Refining a minibinder against a cyanobacterial coiled-coil protein

The target was a coiled coil domain-containing protein from Cyanophyceae, or possibly one domain of it: MSAQLEYVRQLEEKITTTKTTLEKLKAERQATLLAAQHEEIENLEKYLDQANVDMQGLSAAAGDAWEELKEALEKLMSDISSRLKRLSGD

The starting design was an 89-residue minibinder with two helices: SLEEELEELLELQKQMEKLYEAFLELSKVVQEILIEEYIKTGSEEILEEIKEFREQVIKIIKLFFKQFEEIREKIEEVEEEIEEEKEKS

Predicted complex (target, then binder):
């Protein structure tokens, strides 16, 4: 119980720090975008949002959800770190 | 004690909610960066990365909801045990 709570607190801090770093990187890489490109970005964001899944169907899974969640978040953070290295190399 | 266990579960629930919100905020920023790269480059490889990232995010959202359900069920169990103990005394 307390080990899980401590891990969750540390992971939340790491995620928040990573978000702040990425916001800084995004601001530094601001591209000059034409008005037409702004509309295309908005349309792509709408397309990605339409992939929203009905969350009520998720309740059927049984098992140890914490370990699966932990592994998935660790993979996410590792993948973001790889992307961050690639982005800063450009 | 049962009361201490309940307090720990409620704190865990609160921290998991904070983690979920932080995850959503991070995911939004990562997606925005990838979309900007796609717009700049027209690269189908970047579009595929966006699709893969979105699938990863959806999987994690599903796992968060499973975790929230398990925590709520445990809280209810402890609350019932506390109520039963009060009736015995």
């Amino acid at each position: 119980m307390s080990a899980q709570l401590e891990y969750v607190r540390q992971l939340e801090e790491k995620i928040t720090t990573t978000k702040t770093t990425l916001e800084k990187l995004k601001a530094e890489r601001q591209a000059t975008l034409l008005a037409a490109q702004h509309e295309e970005i908005e349309n792509l964001e709408k397309y990605l949002d339409q992939a929203n899944v009905d969350m009520q169907g998720l309740s059927a899974a049984a098992g140890d959800a914490w370990e699966e969640l932990k592994e998935a978040l660790e993979k996410l953070m590792s993948d973001i770190s790889s992307r961050l290295k690639r982005l800063s190399g450009d | 004690s049962l009361e201490e266990e309940l307090e720990e579960l409620l704190e865990l629930q609160k921290q998991m909610e904070k983690l979920y919100e932080a995850f959503l905020e991070l995911s939004k920023v990562v997606q925005e960066i990838l979309i900007e790269e796609y717009i700049k480059t027209g690269s189908e490889e970047i579009l595929e990365e966006i699709k893969e990232f979105r699938e990863q995010v959806i999987k994690i959202i599903k796992l968060f909801f499973k975790q929230f359900e398990e925590i709520r069920e445990k809280i209810e169990e402890v609350e019932e045990e506390i109520e039963e103990e009060k009736e015995k005394s």

The target site was mostly helical, mixing hydrophobic and charged side chains, and included a loop around Met55. The starting design had no reliable placement on the target. All binding outcomes and structures here came from computation, not measurement. Each step made replacements in the best design so far and was compared with it.

The first step changed Gln31 to Arg in helix 1, and predicted binding was far stronger. The binder now had a defined position, with Arg31 resting against target Leu48 and forming a salt bridge with Asp49. Arginine's hydrocarbon stem and positive tip plausibly suited this pair. The replacement was kept.

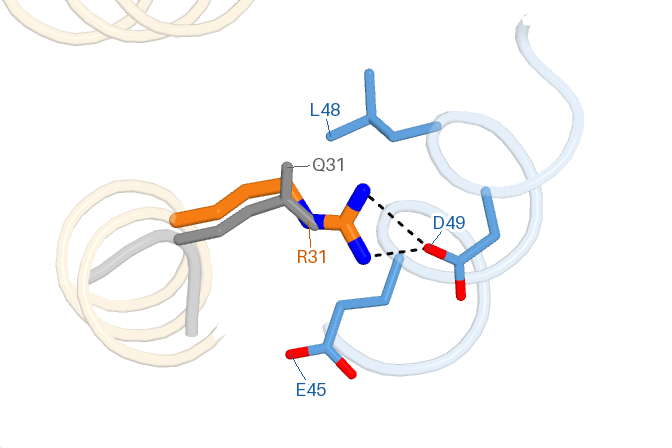
Gln31 to Arg, with the old side chain gray, the new one orange, and target Glu45, Leu48 and Asp49 blue. Here and below, any dashes link polar atoms that lie close in one sampled model; the text follows the consensus of the predictions, so the two can differ.

Changing Gln15 to Ala in helix 1 left computed binding about level. Glutamine had lain against target Leu5 and Arg9, which alanine only grazed, so that packing seemed dispensable. Gln15 stayed.

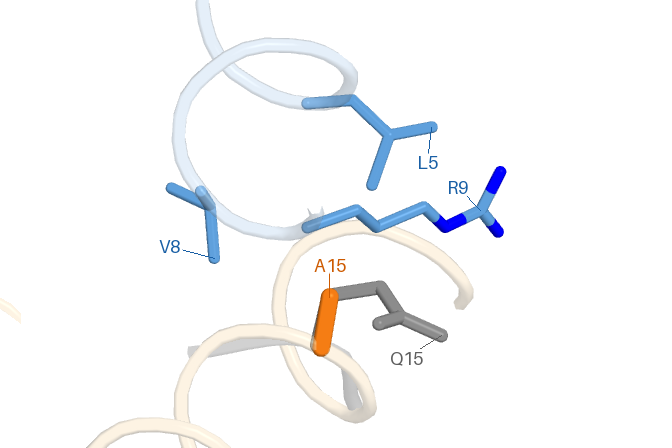
Gln15 to Ala beside target Leu5, Val8 and Arg9.

With Glu36 to Gln, Ile39 to Val and Lys86 to Arg, the modelled interface improved. Position 36 exchanged a hydrogen bond to target Gln30 for one to the backbone of target Lys26. Val39 preserved the packing against target Gln37, Glu40 and Ile41, while binder position 86 had no lasting contact before or after. All three were carried forward, their individual contributions unresolved.

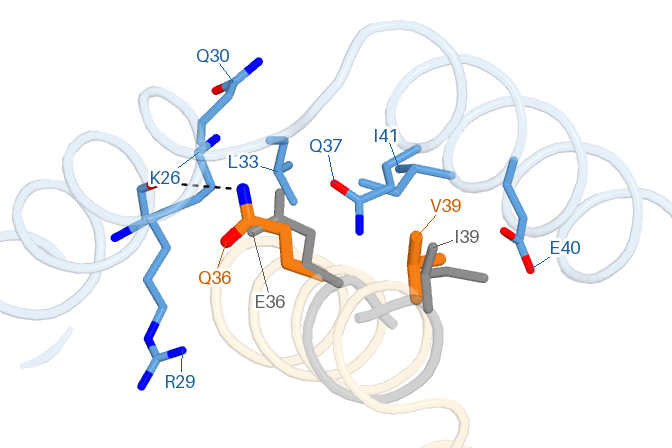
Glu36 to Gln and Ile39 to Val near target Lys26, Gln30, Gln37 and Ile41.

The next step combined Leu26 to Met, Arg31 to His and Val39 to Arg, and predicted affinity decreased sharply. Met26 retained leucine's partners, but His31 lost the salt bridge to target Asp49, and Arg39 left valine's patch for target Ala36. Binder Ile35 also lost target Leu44 and Leu48, suggesting that this stretch of helix 1 fitted less closely. None was kept.

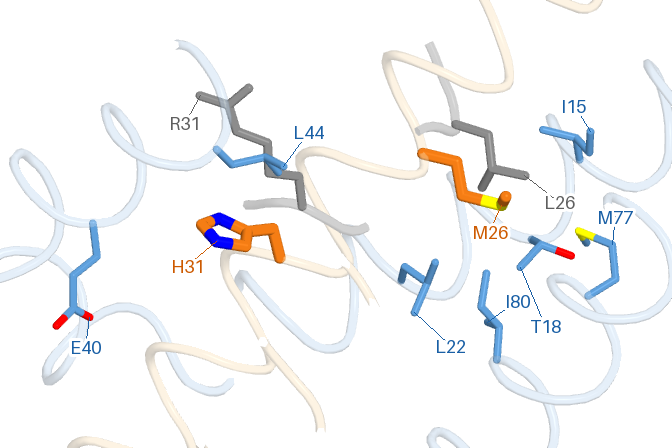
Leu26 to Met and Arg31 to His with target Ile15, Leu44, Met77 and Ile80.

Gln15 to Glu, Glu37 to Arg and Lys62 to Arg together made predicted binding far weaker. Glu15 sat near the similarly negative target Glu12. Arg37 turned a salt bridge with target Arg29 into a meeting of positive charges, although it gained a bridge to target Asp90. Arg62 still touched target Leu58. Repulsion may explain the loss, and the set was discarded.

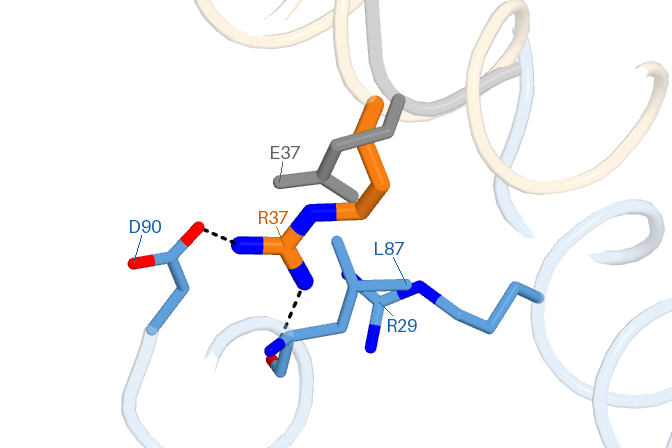
Glu37 to Arg among target Arg29, Leu87 and Asp90.

When Gln67 to Val was tried in helix 2, computed binding went down. Glutamine had packed against target Trp66 and Leu69 and hydrogen-bonded to the Trp66 backbone. Valine, whose side chain cannot form that bond, touched target Ala65 and Leu69, and contacts elsewhere disappeared too. These losses may have mattered in this particular design, which retained Gln67.

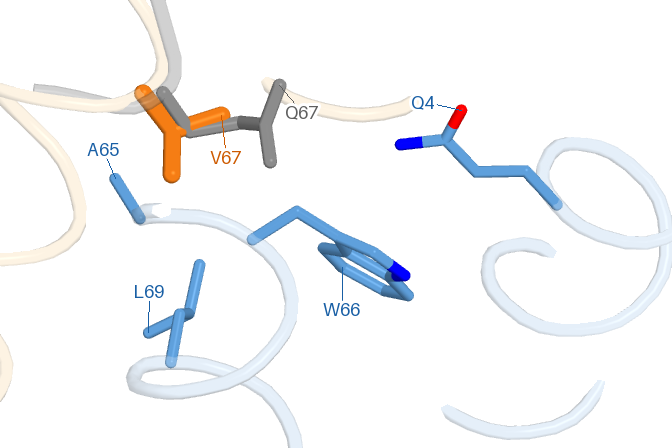
Gln67 to Val beside target Ala65, Trp66 and Leu69.

After Met16 to Lys, Tyr38 to Trp and Phe65 to Ser, the modelled interface deteriorated greatly. Position 16 switched from target Trp66 to Gln4, and position 38 from target Leu44 to Gln37. Small, polar Ser65 hardly reached target Met55 and Leu58, where phenylalanine had rested. Lost hydrophobic packing was a likely shared cause, and all three were dropped.

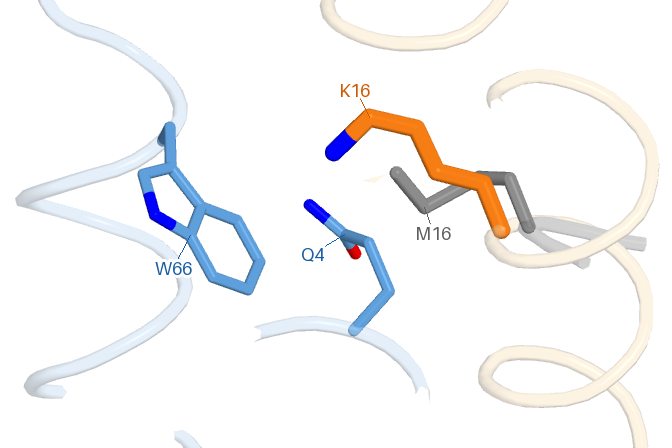
Met16 to Lys near target Gln4 and Trp66, with the old binder laid onto the new pose.

Lys62 to Ala in helix 2 made little difference to predicted affinity and was not adopted. Alanine still met target Leu58, although binder Phe65 lost target Met55, so a long, charged side chain seemed unnecessary here.

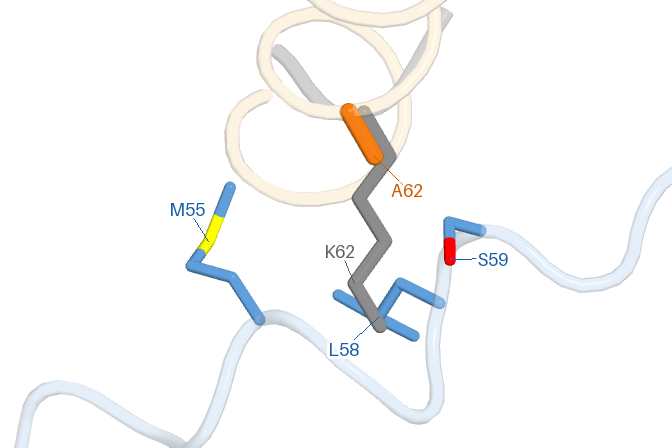
Lys62 to Ala with target Met55, Leu58 and Ser59.

Next door, Leu63 to Arg left computed binding essentially unchanged. Arginine preserved the packing against target Glu68 and Leu69 and added a salt bridge to Glu68. Such bridges can cost as much in lost hydration as they return, which may have applied here. Leu63 stayed.

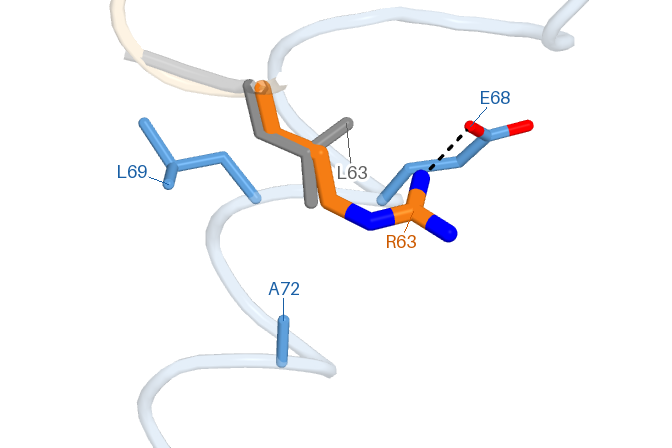
Leu63 to Arg beside target Glu68, Leu69 and Ala72.

A design with Ile33 to Val, Lys40 to Met and Phe53 to His was superior by the score. Val33 still touched target Leu22 and Lys26. Neutral Met40 lay against target Arg29 and Leu33, removing a positive charge from beside Arg29. His53 only brushed target Leu76, whereas phenylalanine had contacted both Leu76 and Arg83, and binder Glu37 gained a salt bridge to target Arg86. Relief of repulsion was a plausible but unisolated benefit. All three were carried forward.

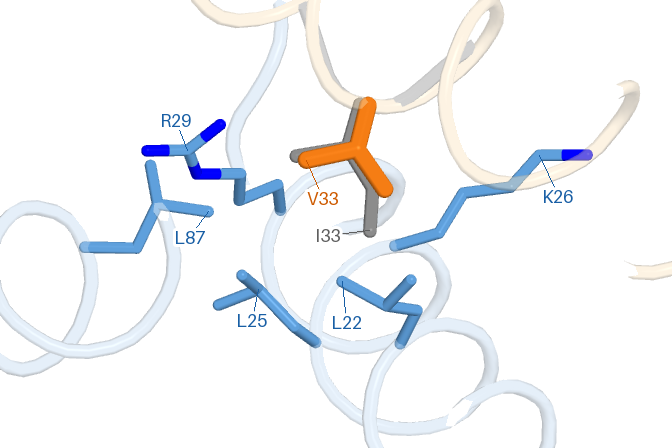
Ile33 to Val near target Leu22, Leu25 and Lys26.

Ile46 to Val, Ile61 to Lys and Gln67 to Val left predicted binding much the same. Position 46 lost a faint contact with target Arg86, Lys61 still met target Met55, and Val67 again lost the bond to target Trp66. The contacts did not explain why valine was tolerated this time. The set was not kept.

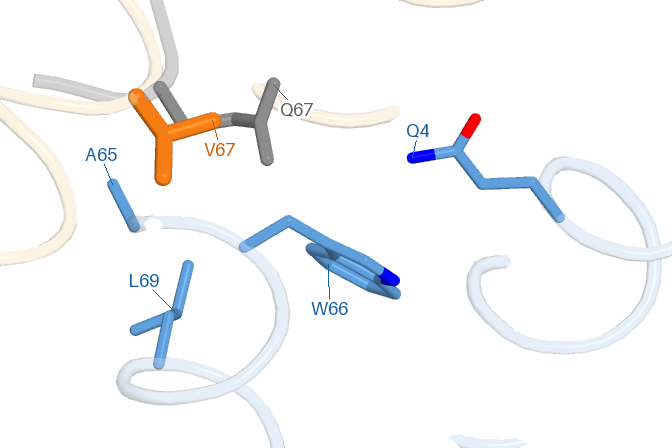
Gln67 to Val with target Ala65, Trp66 and Leu69.

On its own, Ile61 to Lys also held computed binding steady. Isoleucine's contact with target Met55 vanished and nothing replaced it, suggesting that it contributed little. Ile61 remained.

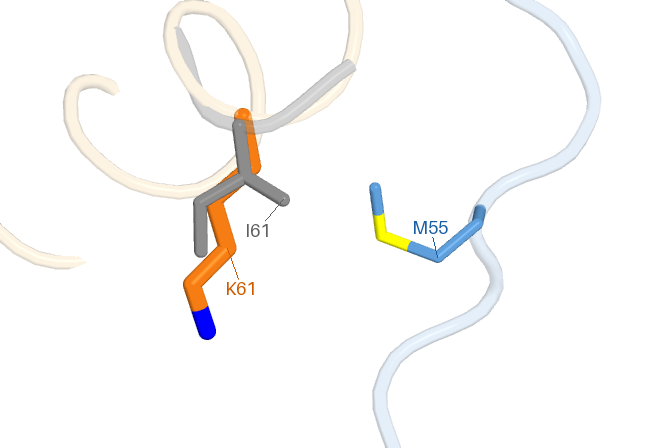
Ile61 to Lys beside target Met55.

With Leu19 to Arg in helix 1, predicted affinity decreased steeply. Leucine had nestled against target Val8, Leu11 and Glu12, whereas the variant could not be placed reliably. A long, charged side chain probably suited this largely hydrophobic patch poorly, despite the nearby glutamate. Leu19 was retained.

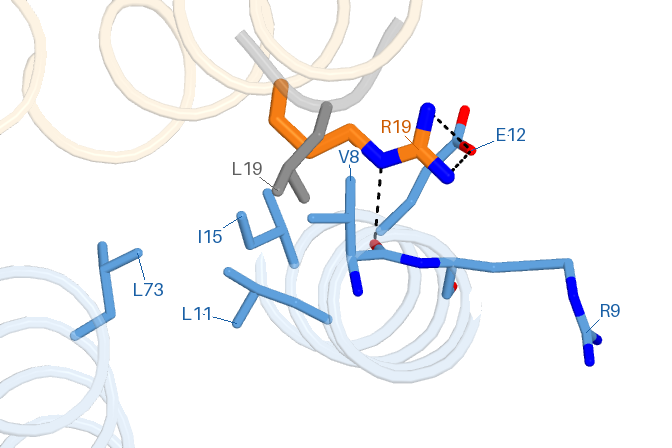
Leu19 to Arg among target Val8, Leu11 and Glu12.

The following step made Glu32 to Lys, Lys62 to Leu and Phe64 to Glu, and computed binding went far down. The binder's position became uncertain. Previously, Glu32 had formed a salt bridge with target Lys26, Lys62 had hydrogen-bonded to the backbone of target Asp54 and Gln56, and Phe64 had covered target Leu69 and Leu73. Reversing a charge, losing those bonds or putting an acid against leucines could each have hurt. None was kept.

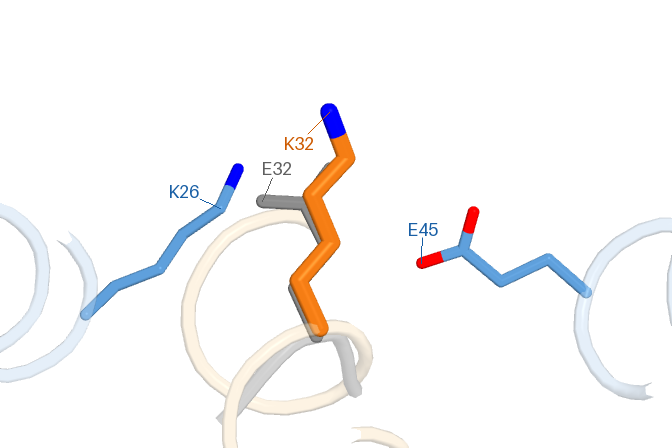
Glu32 to Lys near target Lys26 and Glu45, with the variant laid onto the earlier design's pose.

Glu11 to Tyr, Leu19 to Phe and Phe64 to Ile gave a design far inferior by the score, again without a dependable placement. Tyrosine could not reproduce Glu11's salt bridge to target Arg9. Positions 19 and 64 stayed hydrophobic but changed shape, so fit may have mattered too. The set was rejected, with no single cause established.

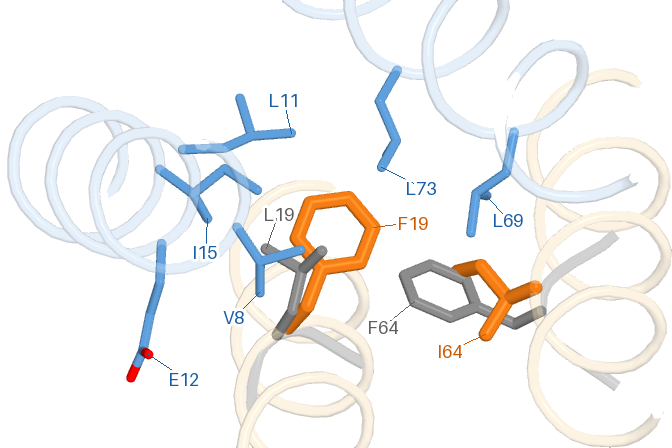
Leu19 to Phe and Phe64 to Ile near target Val8, Leu11, Leu69 and Leu73, with the variant laid onto the earlier design's pose.

Arg31 to Val left predicted affinity roughly where it was. Valine lost the salt bridge to target Asp49 and only skimmed target Leu48, which binder Arg54 now contacted, perhaps in compensation. Despite arginine's early benefit, its bridge appeared dispensable in this later design. Arg31 stayed.

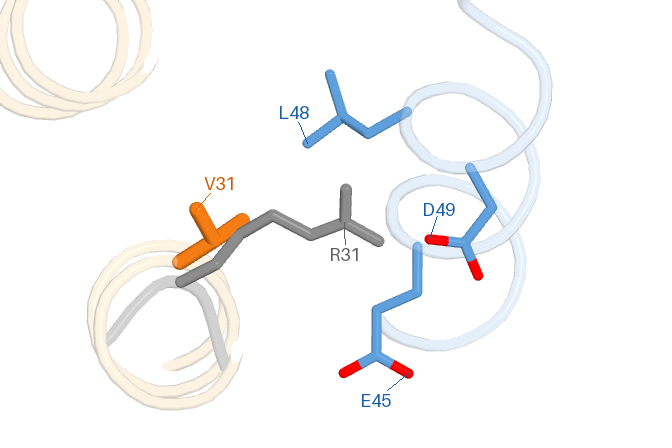
Arg31 to Val beside target Glu45, Leu48 and Asp49.

After Arg54 to His in helix 2, computed binding hardly moved. Arginine's hydrogen bond to the backbone of target Ala51 disappeared and histidine found no lasting partner, so that bond seemed minor. The replacement was not adopted.

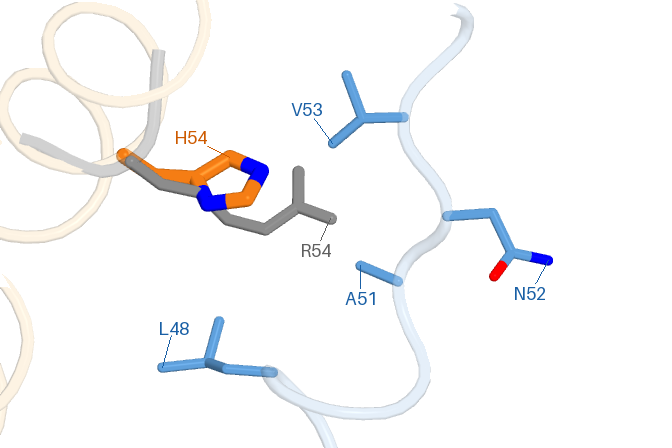
Arg54 to His near target Ala51, Asn52 and Val53.

Together, Met16 to Val, Val29 to Asp and Val33 to Thr made predicted binding weaker. Val16 lost target Trp66, and Thr33 lost packing against target Lys26 while gaining a backbone hydrogen bond to target Arg29. Asp29 formed salt bridges with target Lys19 and Lys26 but sat near the negative target Glu23. The new polar contacts apparently failed to offset lost packing and repulsion, and all three were dropped.

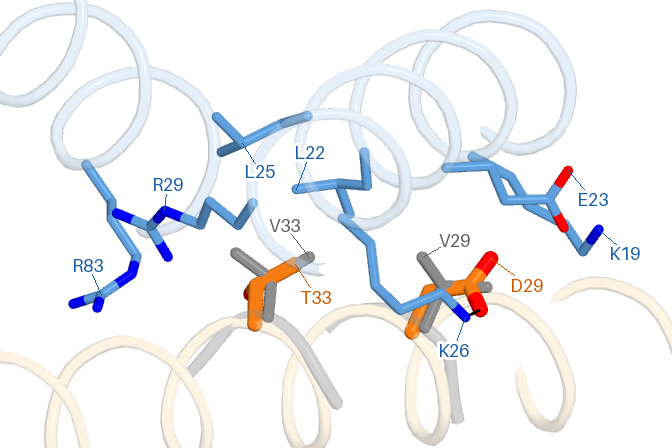
Val29 to Asp and Val33 to Thr among target Lys19, Glu23, Lys26 and Arg29.

Glu8 to Gly, early in helix 1, had no clear effect on computed binding. Both residues merely grazed target Met1, consistent with a peripheral position. Glu8 stayed.

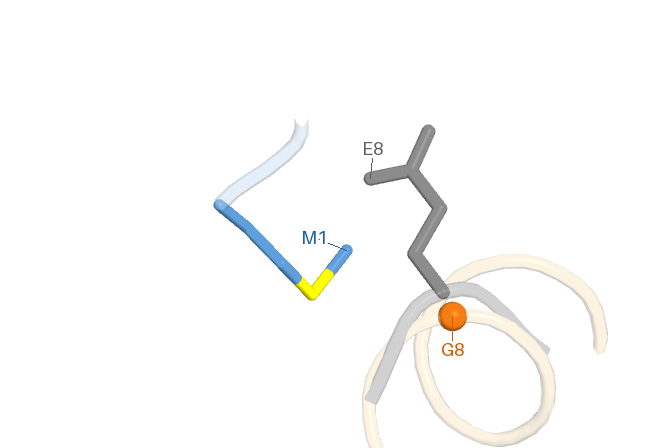
Glu8 to Gly beside target Met1.

The best design overall carried Gln31 to Arg, Ile33 to Val, Glu36 to Gln, Ile39 to Val, Lys40 to Met, Phe53 to His and Lys86 to Arg. It had a confidently modelled interface and far stronger predicted binding than the start: SLEEELEELLELQKQMEKLYEAFLELSKVVREVLIQEYVMTGSEEILEEIKEHREQVIKIIKLFFKQFEEIREKIEEVEEEIEEEREKS

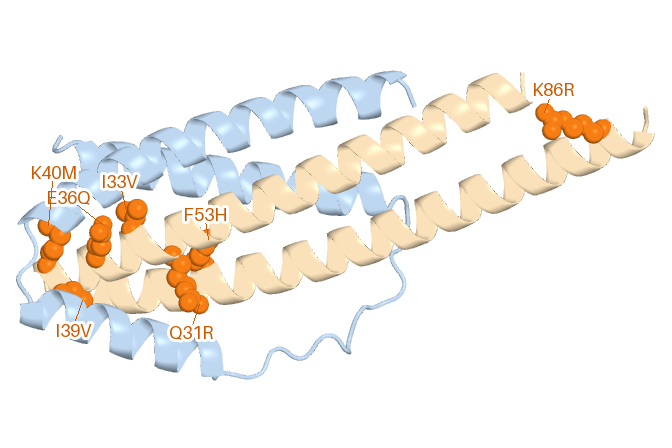
The final complex, with the target pale blue, the binder pale orange and side chains that differ from the start as orange spheres.

The predictions favored hydrophobic packing from both binder helices. The clearest case was Leu19 against target Val8 and Leu11. Contacts and combined replacements also pointed to Met16 against target Trp66, Leu26 against target Ile15 and Met77, Ile35 and Tyr38 against target Leu44, Phe64 against target Leu69 and Leu73, Phe65 against target Met55, and compact valines at 29, 33 and 39.

Around this core, the predictions favored compatible charges: acids at binder positions 11, 32 and 37, and neutral residues at 36 and 40, though these were tested only in groups. Arg31 established the modelled interface and Gln67 helped early, but each could later be valine in the designs tried. The predictions argued against charge on hydrophobic patches, against introducing like-charge neighbours, and against giving up packing for extra salt bridges.